The target is a single domain-containing protein from the mojavensis species complex.

Target sequence: MPEQRSTKPRGSSPSNRCRSSGLIFTSLWLMLLLQLATKTEGYRAIIPIDEANPGKCIYRGDLLPEGINNGIPPCQRLTCNADGSILIEGCGKLRIDKCNRGERIYPSKPFPECCLLRYKCKRPDGVPFYIERNAAEGA

Starting antibody Fv, with VH and VL each numbered sequentially: VH: QVQLKESGPGLVAPSQSLSITCTVSGFSLKDYAVNWIRQPPGKGLEWLGMILFNGKKSYNSALKSRLSITKDNSKSQVFLKMNSLQTDDTARYYCARRDIVLTDSPRRIYWGQGTLVTVSA VL: DIQMTQTTSSLSASLGDRVTISCRASHDIDYLLNWYQQKPDGTLKLLIYYTFRLGSGVPSRFSGSGSGTDYSLTISNLEQEDVATYFCQQYYSDVYTFGGGTKLEIK

The two are predicted to dock like this:
Amino acid sequence: MPEQRSTKPRGSSPSNRCRSSGLIFTSLWLMLLLQLATKTEGYRAIIPIDEANPGKCIYRGDLLPEGINNGIPPCQRLTCNADGSILIEGCGKLRIDKCNRGERIYPSKPFPECCLLRYKCKRPDGVPFYIERNAAEGA
Amino acid sequence: QVQLKESGPGLVAPSQSLSITCTVSGFSLKDYAVNWIRQPPGKGLEWLGMILFNGKKSYNSALKSRLSITKDNSKSQVFLKMNSLQTDDTARYYCARRDIVLTDSPRRIYWGQGTLVTVSA
Amino acid sequence: DIQMTQTTSSLSASLGDRVTISCRASHDIDYLLNWYQQKPDGTLKLLIYYTFRLGSGVPSRFSGSGSGTDYSLTISNLEQEDVATYFCQQYYSDVYTFGGGTKLEIK
Repeated sequence: MPEQRSTKPRGSSPSNRCRSSGLIFTSLWLMLLLQLATKTEGYRAIIPIDEANPGKCIYRGDLLPEGINNGIPPCQRLTCNADGSILIEGCGKLRIDKCNRGERIYPSKPFPECCLLRYKCKRPDGVPFYIERNAAEGA
Repeated sequence: QVQLKESGPGLVAPSQSLSITCTVSGFSLKDYAVNWIRQPPGKGLEWLGMILFNGKKSYNSALKSRLSITKDNSKSQVFLKMNSLQTDDTARYYCARRDIVLTDSPRRIYWGQGTLVTVSA
Repeated sequence: DIQMTQTTSSLSASLGDRVTISCRASHDIDYLLNWYQQKPDGTLKLLIYYTFRLGSGVPSRFSGSGSGTDYSLTISNLEQEDVATYFCQQYYSDVYTFGGGTKLEIK
């Protein structure tokens, strides 16, 4: 079975996006964020129960043991719930102005260490410099 | 011990259909996916498709219209059918089972020895 | 489909050498790349998965690197048993594809 990168929602880390105003909509925003976790820059997504296989967690055609599963490529932590649903936690999408996309420093380490990105950035004089950020958290 | 063995026709005429059986032992097809791969003589590997533990399938896009992968869990057999054979379908055909991706142990892929199919008039 | 290119089809090296085999994907595959070894007798073995991780029973002189579209297999301290053809393979998509292979010979 192919191990395919799940489409992680873009992280909704408080520091690097999101301007979701939390005033009157705080409860709705949280509820919406949970429902849209697979869509935003979220670090979380839920695979619902497979009704054909209740109580079994199935990820990309493989059975997943109940509980926390670390080290799932590409840089994920999968939690198999007793009902058979799966919580996916992964790296958020973090962009820094005047820098490249970032490359993983420790791509083979378990989540969240594998989310540490090294960006190559450009100063106005053209001299490169580097920034490191962990995309598992908001920043 | 995990084993896979392909059994095929050997020689097939052009425009006919190919049927190959992969017989497995040491594991259940209800738990593991099986891949089909071929290699023309002196050439590289070509992935043909796979069948997942739950029966879902994926196929090489260029060959999809000619391929069918099925299985019989109770007989421990996976079947490959390819229609409209041509001489460039001459290859050694393999079935392979990968290890469960979620183990802490290093991964292994279990290959059959392959069966040669020659497409010739 | 994602195409995998190994521009070097054949490579000759001496015992003890350090050898690097390259593989390029047509699309970013986010490290979801395997390397396979095919011995001259046709025997196939998973060598590296997820770009960096050694397969079962694979000696540590094999290593993998890369990111994005560019990946490499490195064999340090080349031994006679390393005479083989090496294939990269992506599993980023549900449709797997192999590179064309790189045949390694010892001089």

Every structure and binding change described here comes from a computer prediction, with nothing measured at the bench.

What happens with VL L32T + F52S? Predicted affinity decreases sharply. In the parent sequence, L32 of CDR-L1 rests against target R5, P73 and P74, while F52 of CDR-L2 covers target P107. Both replacements are smaller and more polar, so they probably offer less to the greasy proline rings. The variant cannot be placed on the target with confidence, and the parent stays.

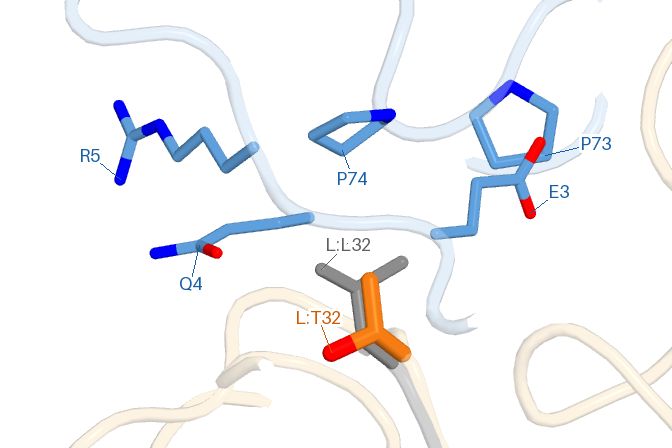
VL L32T overlaid on the parent's pose near target R5, P73 and P74, with the old side chain gray, the new one orange and target residues blue. In every panel, a dashed line is a polar contact in that particular model; only those that persist from model to model count as bonds in the text.

How does VH R98D + VL Y50P fare? The predicted effect is strongly negative, with no reliable pose. R98 in CDR-H3 forms a salt bridge with target D62, and aspartate would turn that attraction into repulsion. Y50 in CDR-L2 lies against target P73 and P74 and hydrogen bonds to the backbone of P107. Proline has neither its broad ring nor its hydroxyl. Either loss could account for the result.

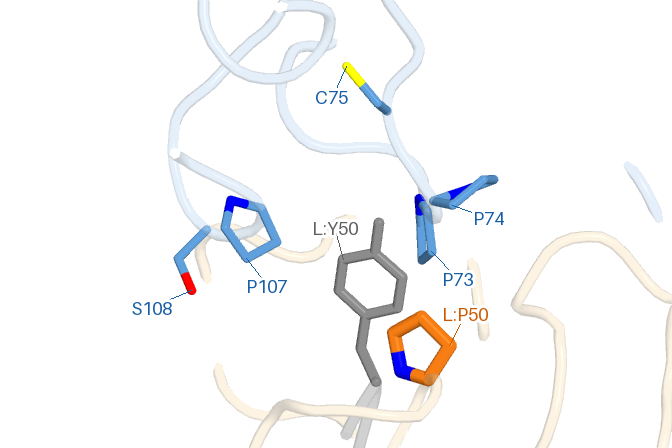
VL Y50P beside target P73, P74, C75 and P107.

What about VL D30N + L32F, both in CDR-L1? This pair is predicted to be highly deleterious, and its binding mode is uncertain. D30 touches target P74 and makes a salt bridge with R104, so asparagine keeps the shape but gives up the charge. Phenylalanine keeps position 32 hydrophobic, though it may be too bulky beside target P73 and P74.

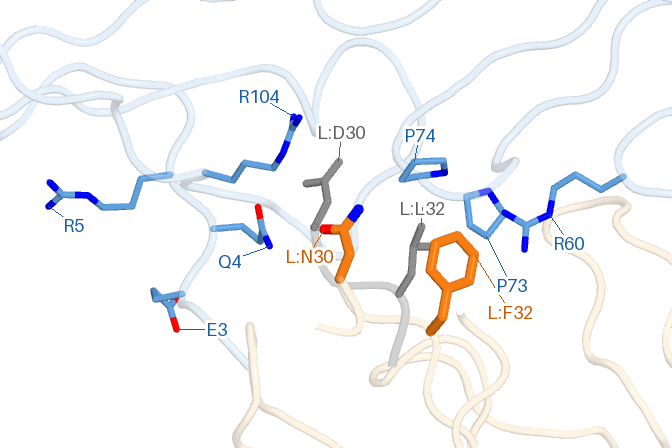
VL D30N + L32F, with target residues including R5, P73, P74 and R104.

What does VH I100K + I109V do? Predicted affinity increases greatly. Both positions are in CDR-H3. I100 only grazes target L63, whereas the new lysine lies against target D62, and the antibody settles into a shifted pose. A positive side chain plausibly suits this acidic spot, although no salt bridge from K100 is seen. Position 109 has no consistent target contact as either isoleucine or valine, but an indirect effect on the loop cannot be excluded. Both mutations are carried forward into the new parent sequence.

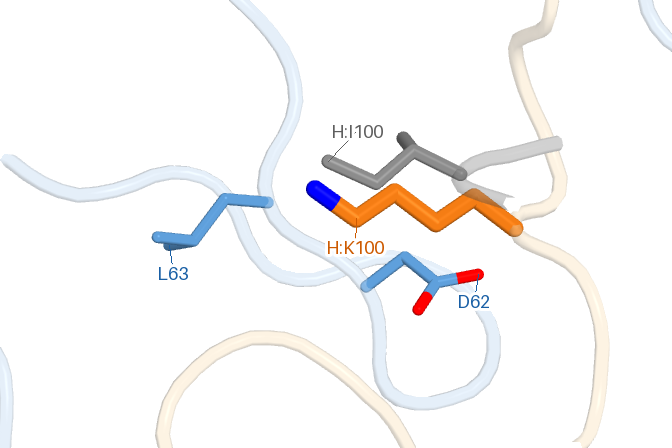
VH I100K next to target D62 and L63.

Where does VH R98Y + VL F52L land? It comes out behind in the prediction. In the new parent, VH R98 hydrogen bonds to the backbone of target R60 as well as pairing with D62. Tyrosine keeps no lasting contact with the target, and the pose moves. Leucine at VL 52 still meets target P107, so the missing arginine is the likelier cause.

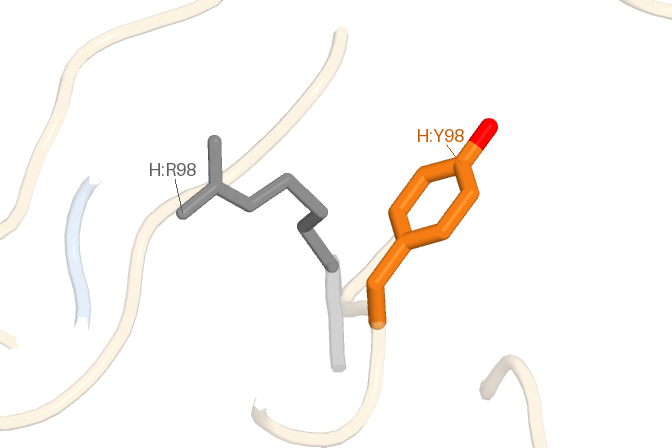
VH R98Y, with the parent overlaid on the new pose and no target residue near enough to draw.

What is the effect of VH F53Y + VL F52S? Predicted affinity drops steeply, and the model finds no convincing placement. F53 in CDR-H2 nestles among target I58, G61, D62 and L63. Tyrosine adds only a hydroxyl, but that group may be awkward to fit into a partly hydrophobic site. Serine meanwhile removes the VL ring that covers target P107, so the blame cannot be pinned on either change.

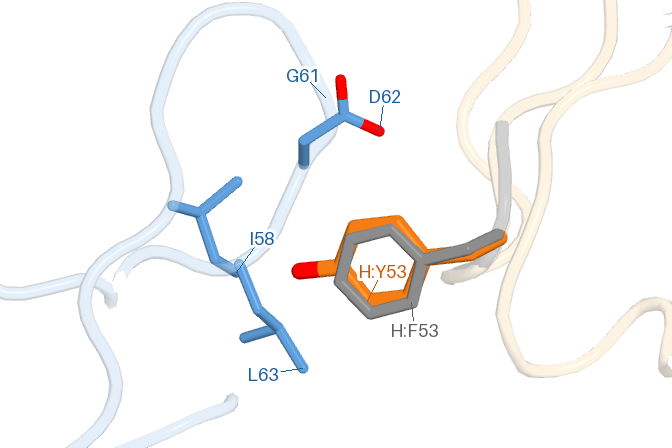
VH F53Y overlaid on the parent's pose among target I58, G61, D62 and L63.

And VH F53G + VL D30Y? These are also predicted to be strongly deleterious, leaving no trustworthy pose. Glycine strips away the whole side chain that meets target I58 and L63, and makes the loop more flexible. Tyrosine at VL 30 replaces the acidic partner of target R104 with a large neutral ring. The pair probably weakens both chains' hold at once.

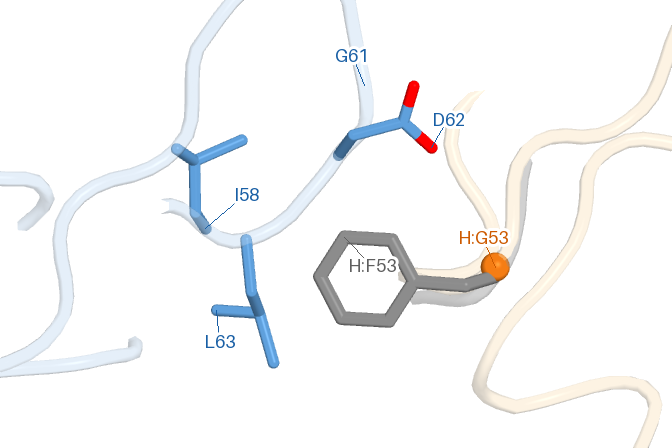
VH F53G overlaid on the parent's pose, with target I58, G61, D62 and L63.

How does the prediction respond to VH L52V + D99E? The pair comes out ahead. In CDR-H2, the shorter valine touches target G61 just as leucine does. In CDR-H3, glutamate keeps the negative charge and, like aspartate, only brushes target D62. The contacts do not explain the gain or show which mutation supplies it. Both join I100K + I109V in the parent sequence.

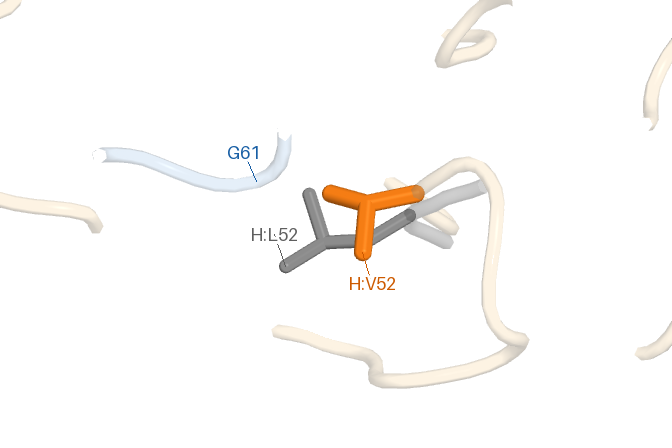
VH L52V beside target G61.

What comes of VH N54L + VL L32Y? The predicted effect is large and negative, even though new contacts appear. N54 in CDR-H2 only skims target N53 and I58, while leucine settles against I58. Tyrosine at VL 32 hydrogen bonds to target Y59 and touches R60 and P74, but loses leucine's contact with P73. Elsewhere, VH R98 gains a hydrogen bond to the backbone of target G61, and VL Y50 loses its bond to the backbone of P107. The disturbed fit around the prolines may cost more than the additions return.

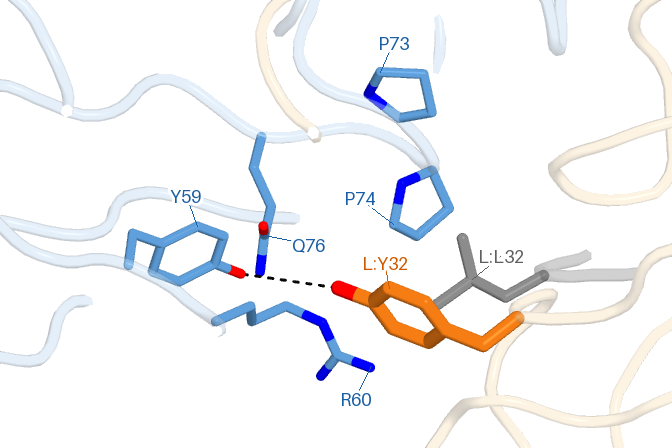
VL L32Y with target Y59, R60, P73, P74 and Q76.

How does VL D28W + F52S compare with the parent? It falls far behind in the prediction. Tryptophan in CDR-L1 still lies against target R101, but cannot make the salt bridge that D28 does. Serine at 52 lets go of target P107. F52S has now appeared in three large losses with different partners, which casts suspicion on it without isolating it.

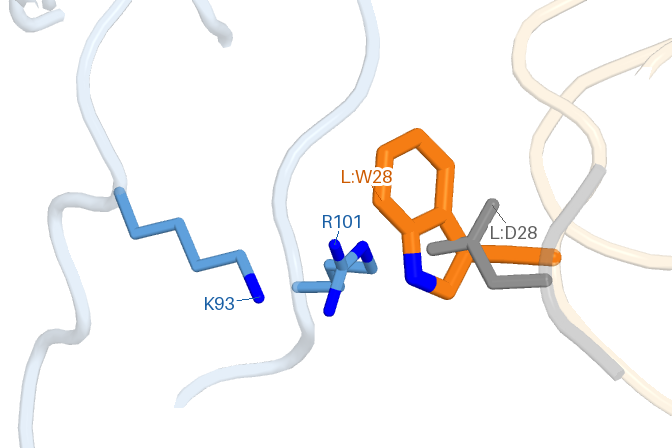
VL D28W near target K93 and R101.

What about VL Y50F + Y92G? Predicted affinity decreases. Phenylalanine keeps the ring against target P73 and P74, but the hydrogen bonds from Y50 to the backbone of C75 and P107 vanish with the hydroxyl. In CDR-L3, Y92 uses its own backbone to hydrogen bond to target R60, and glycine leaves only a faint contact there. Glycine still has the necessary backbone atoms, so the tyrosine side chain may help hold them in position.

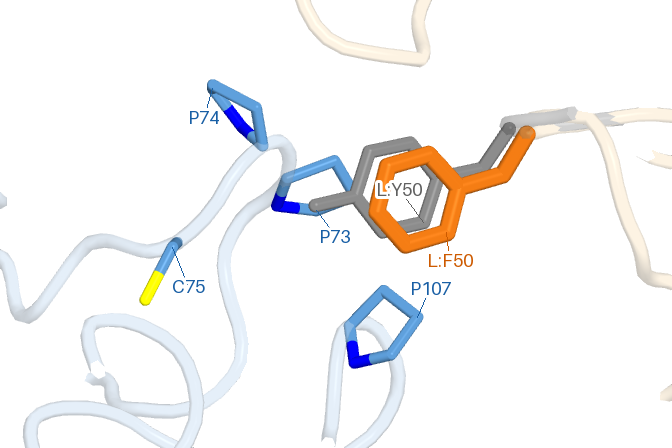
VL Y50F beside target P73, P74, C75 and P107.

What happens with VL Y31K + Y50K? The swap is predicted to be severely deleterious, and no dependable pose emerges. Y31 in CDR-L1 leans on target R104, where a lysine would bring like charges together. At position 50, a flexible charged chain is probably a poor substitute for a flat ring over target P73 and P74. The contrast with VH I100K suggests that the value of a lysine depends on the surface it faces.

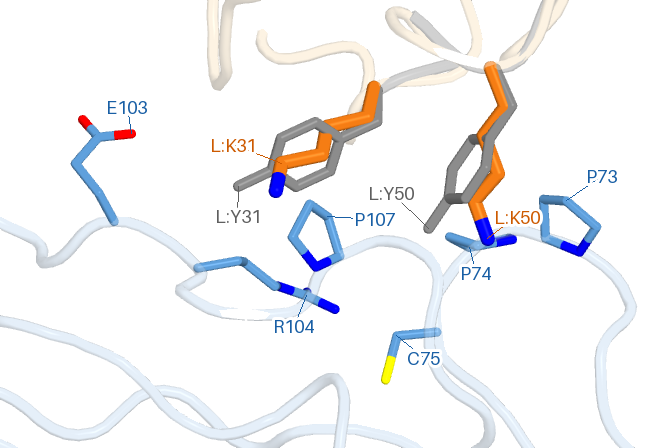
VL Y31K + Y50K overlaid on the parent's pose, with target residues including P73, P74, R104 and P107.

How does VH F53Y + R98T turn out? Predicted affinity decreases by a wide margin. In a shifted pose, Y53 hydrogen bonds to target D50 and still touches I58 and G61, but no longer reaches D62 or L63. Threonine at 98 loses arginine's links to target R60 and D62, and the backbone hydrogen bond from VL Y92 to R60 goes too. The new bond to D50 appears to be poor compensation for loosening the grip on this loop.

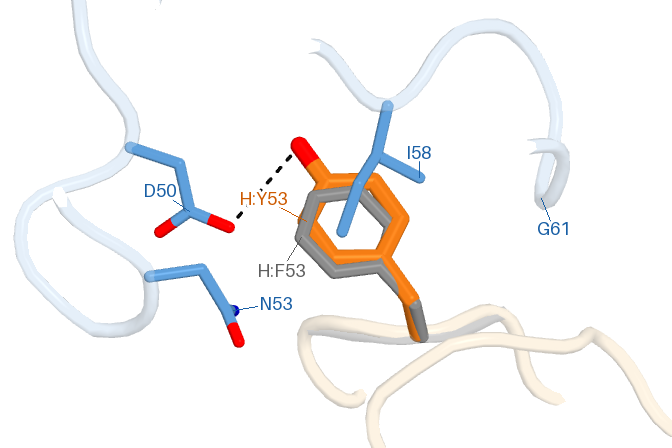
VH F53Y with target D50, N53, I58 and G61, the parent overlaid on the new pose.

What does VL L32S + F52Y bring? The predicted effect is strongly negative. Serine loses target P73 and only just reaches P74, while tyrosine at 52 stays against P107. VH V101 also loses contact with target I72, and VL Y50 loses its hydrogen bond to the backbone of P107. Every variant at VL 32, larger or smaller, has fallen far behind. Leucine may be a close fit here, though it is never changed alone.

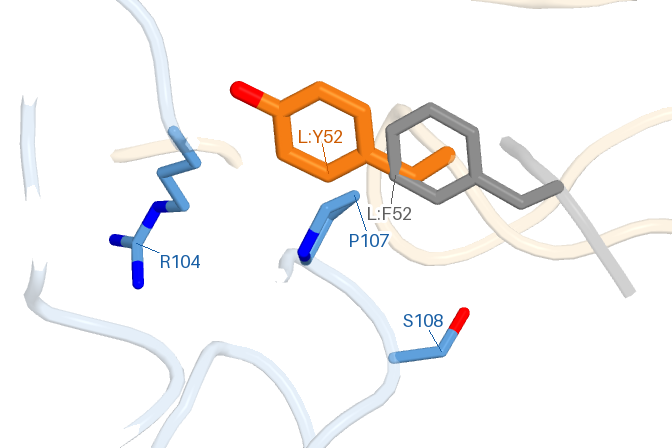
VL F52Y near target R104, P107 and S108.

The best design overall is the parent from round 8, carrying VH L52V + D99E + I100K + I109V with VL unchanged. It comes out far ahead of the start in the prediction, and its modelled interface is moderately confident.

Final sequence: VH: QVQLKESGPGLVAPSQSLSITCTVSGFSLKDYAVNWIRQPPGKGLEWLGMIVFNGKKSYNSALKSRLSITKDNSKSQVFLKMNSLQTDDTARYYCARREKVLTDSPRRVYWGQGTLVTVSA VL: DIQMTQTTSSLSASLGDRVTISCRASHDIDYLLNWYQQKPDGTLKLLIYYTFRLGSGVPSRFSGSGSGTDYSLTISNLEQEDVATYFCQQYYSDVYTFGGGTKLEIK

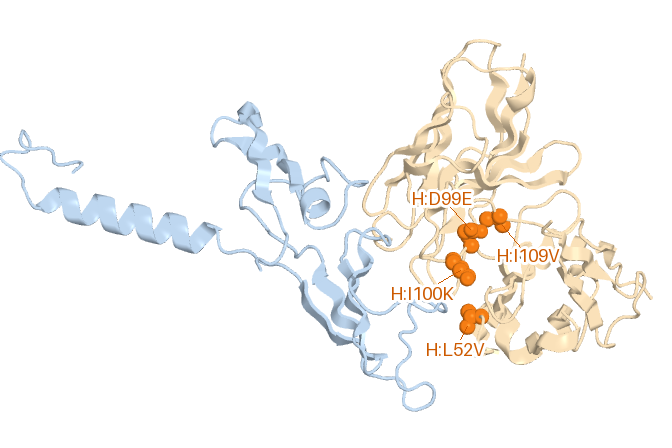
The whole final complex, with the target pale blue, the antibody pale orange and side chains that differ from the start as orange spheres.

So what does this target want from a binder? Because the mutations come in pairs, preferences at single positions are inferences. Around target R60 to L63, the predictions favor arginine at VH 98 and lysine at VH 100 facing the acidic D62, with phenylalanine at VH 53 against I58 and L63. Valine at VH 52, together with glutamate at 99, is also favored. In the final model, VH V101 and L102 supply hydrophobic contact with target I72, L102 also reaches L64 and P65, and the backbones of VL Y91 and Y92 hydrogen bond to target R60.

On the VL side, the predictions favor nonpolar cover for target P73, P74 and P107: leucine at 32, phenylalanine at 52, and tyrosine at 50, whose hydroxyl can reach the target backbone. Target R101 and R104 are best met by aspartates at VL 28 and 30, with Y31 alongside R104. The predictions argue against giving up these salt bridges or the one from VH R98, placing lysines along this VL surface, or shrinking the side chains over the prolines. They also give no support to trading an established contact for a new hydrogen bond elsewhere.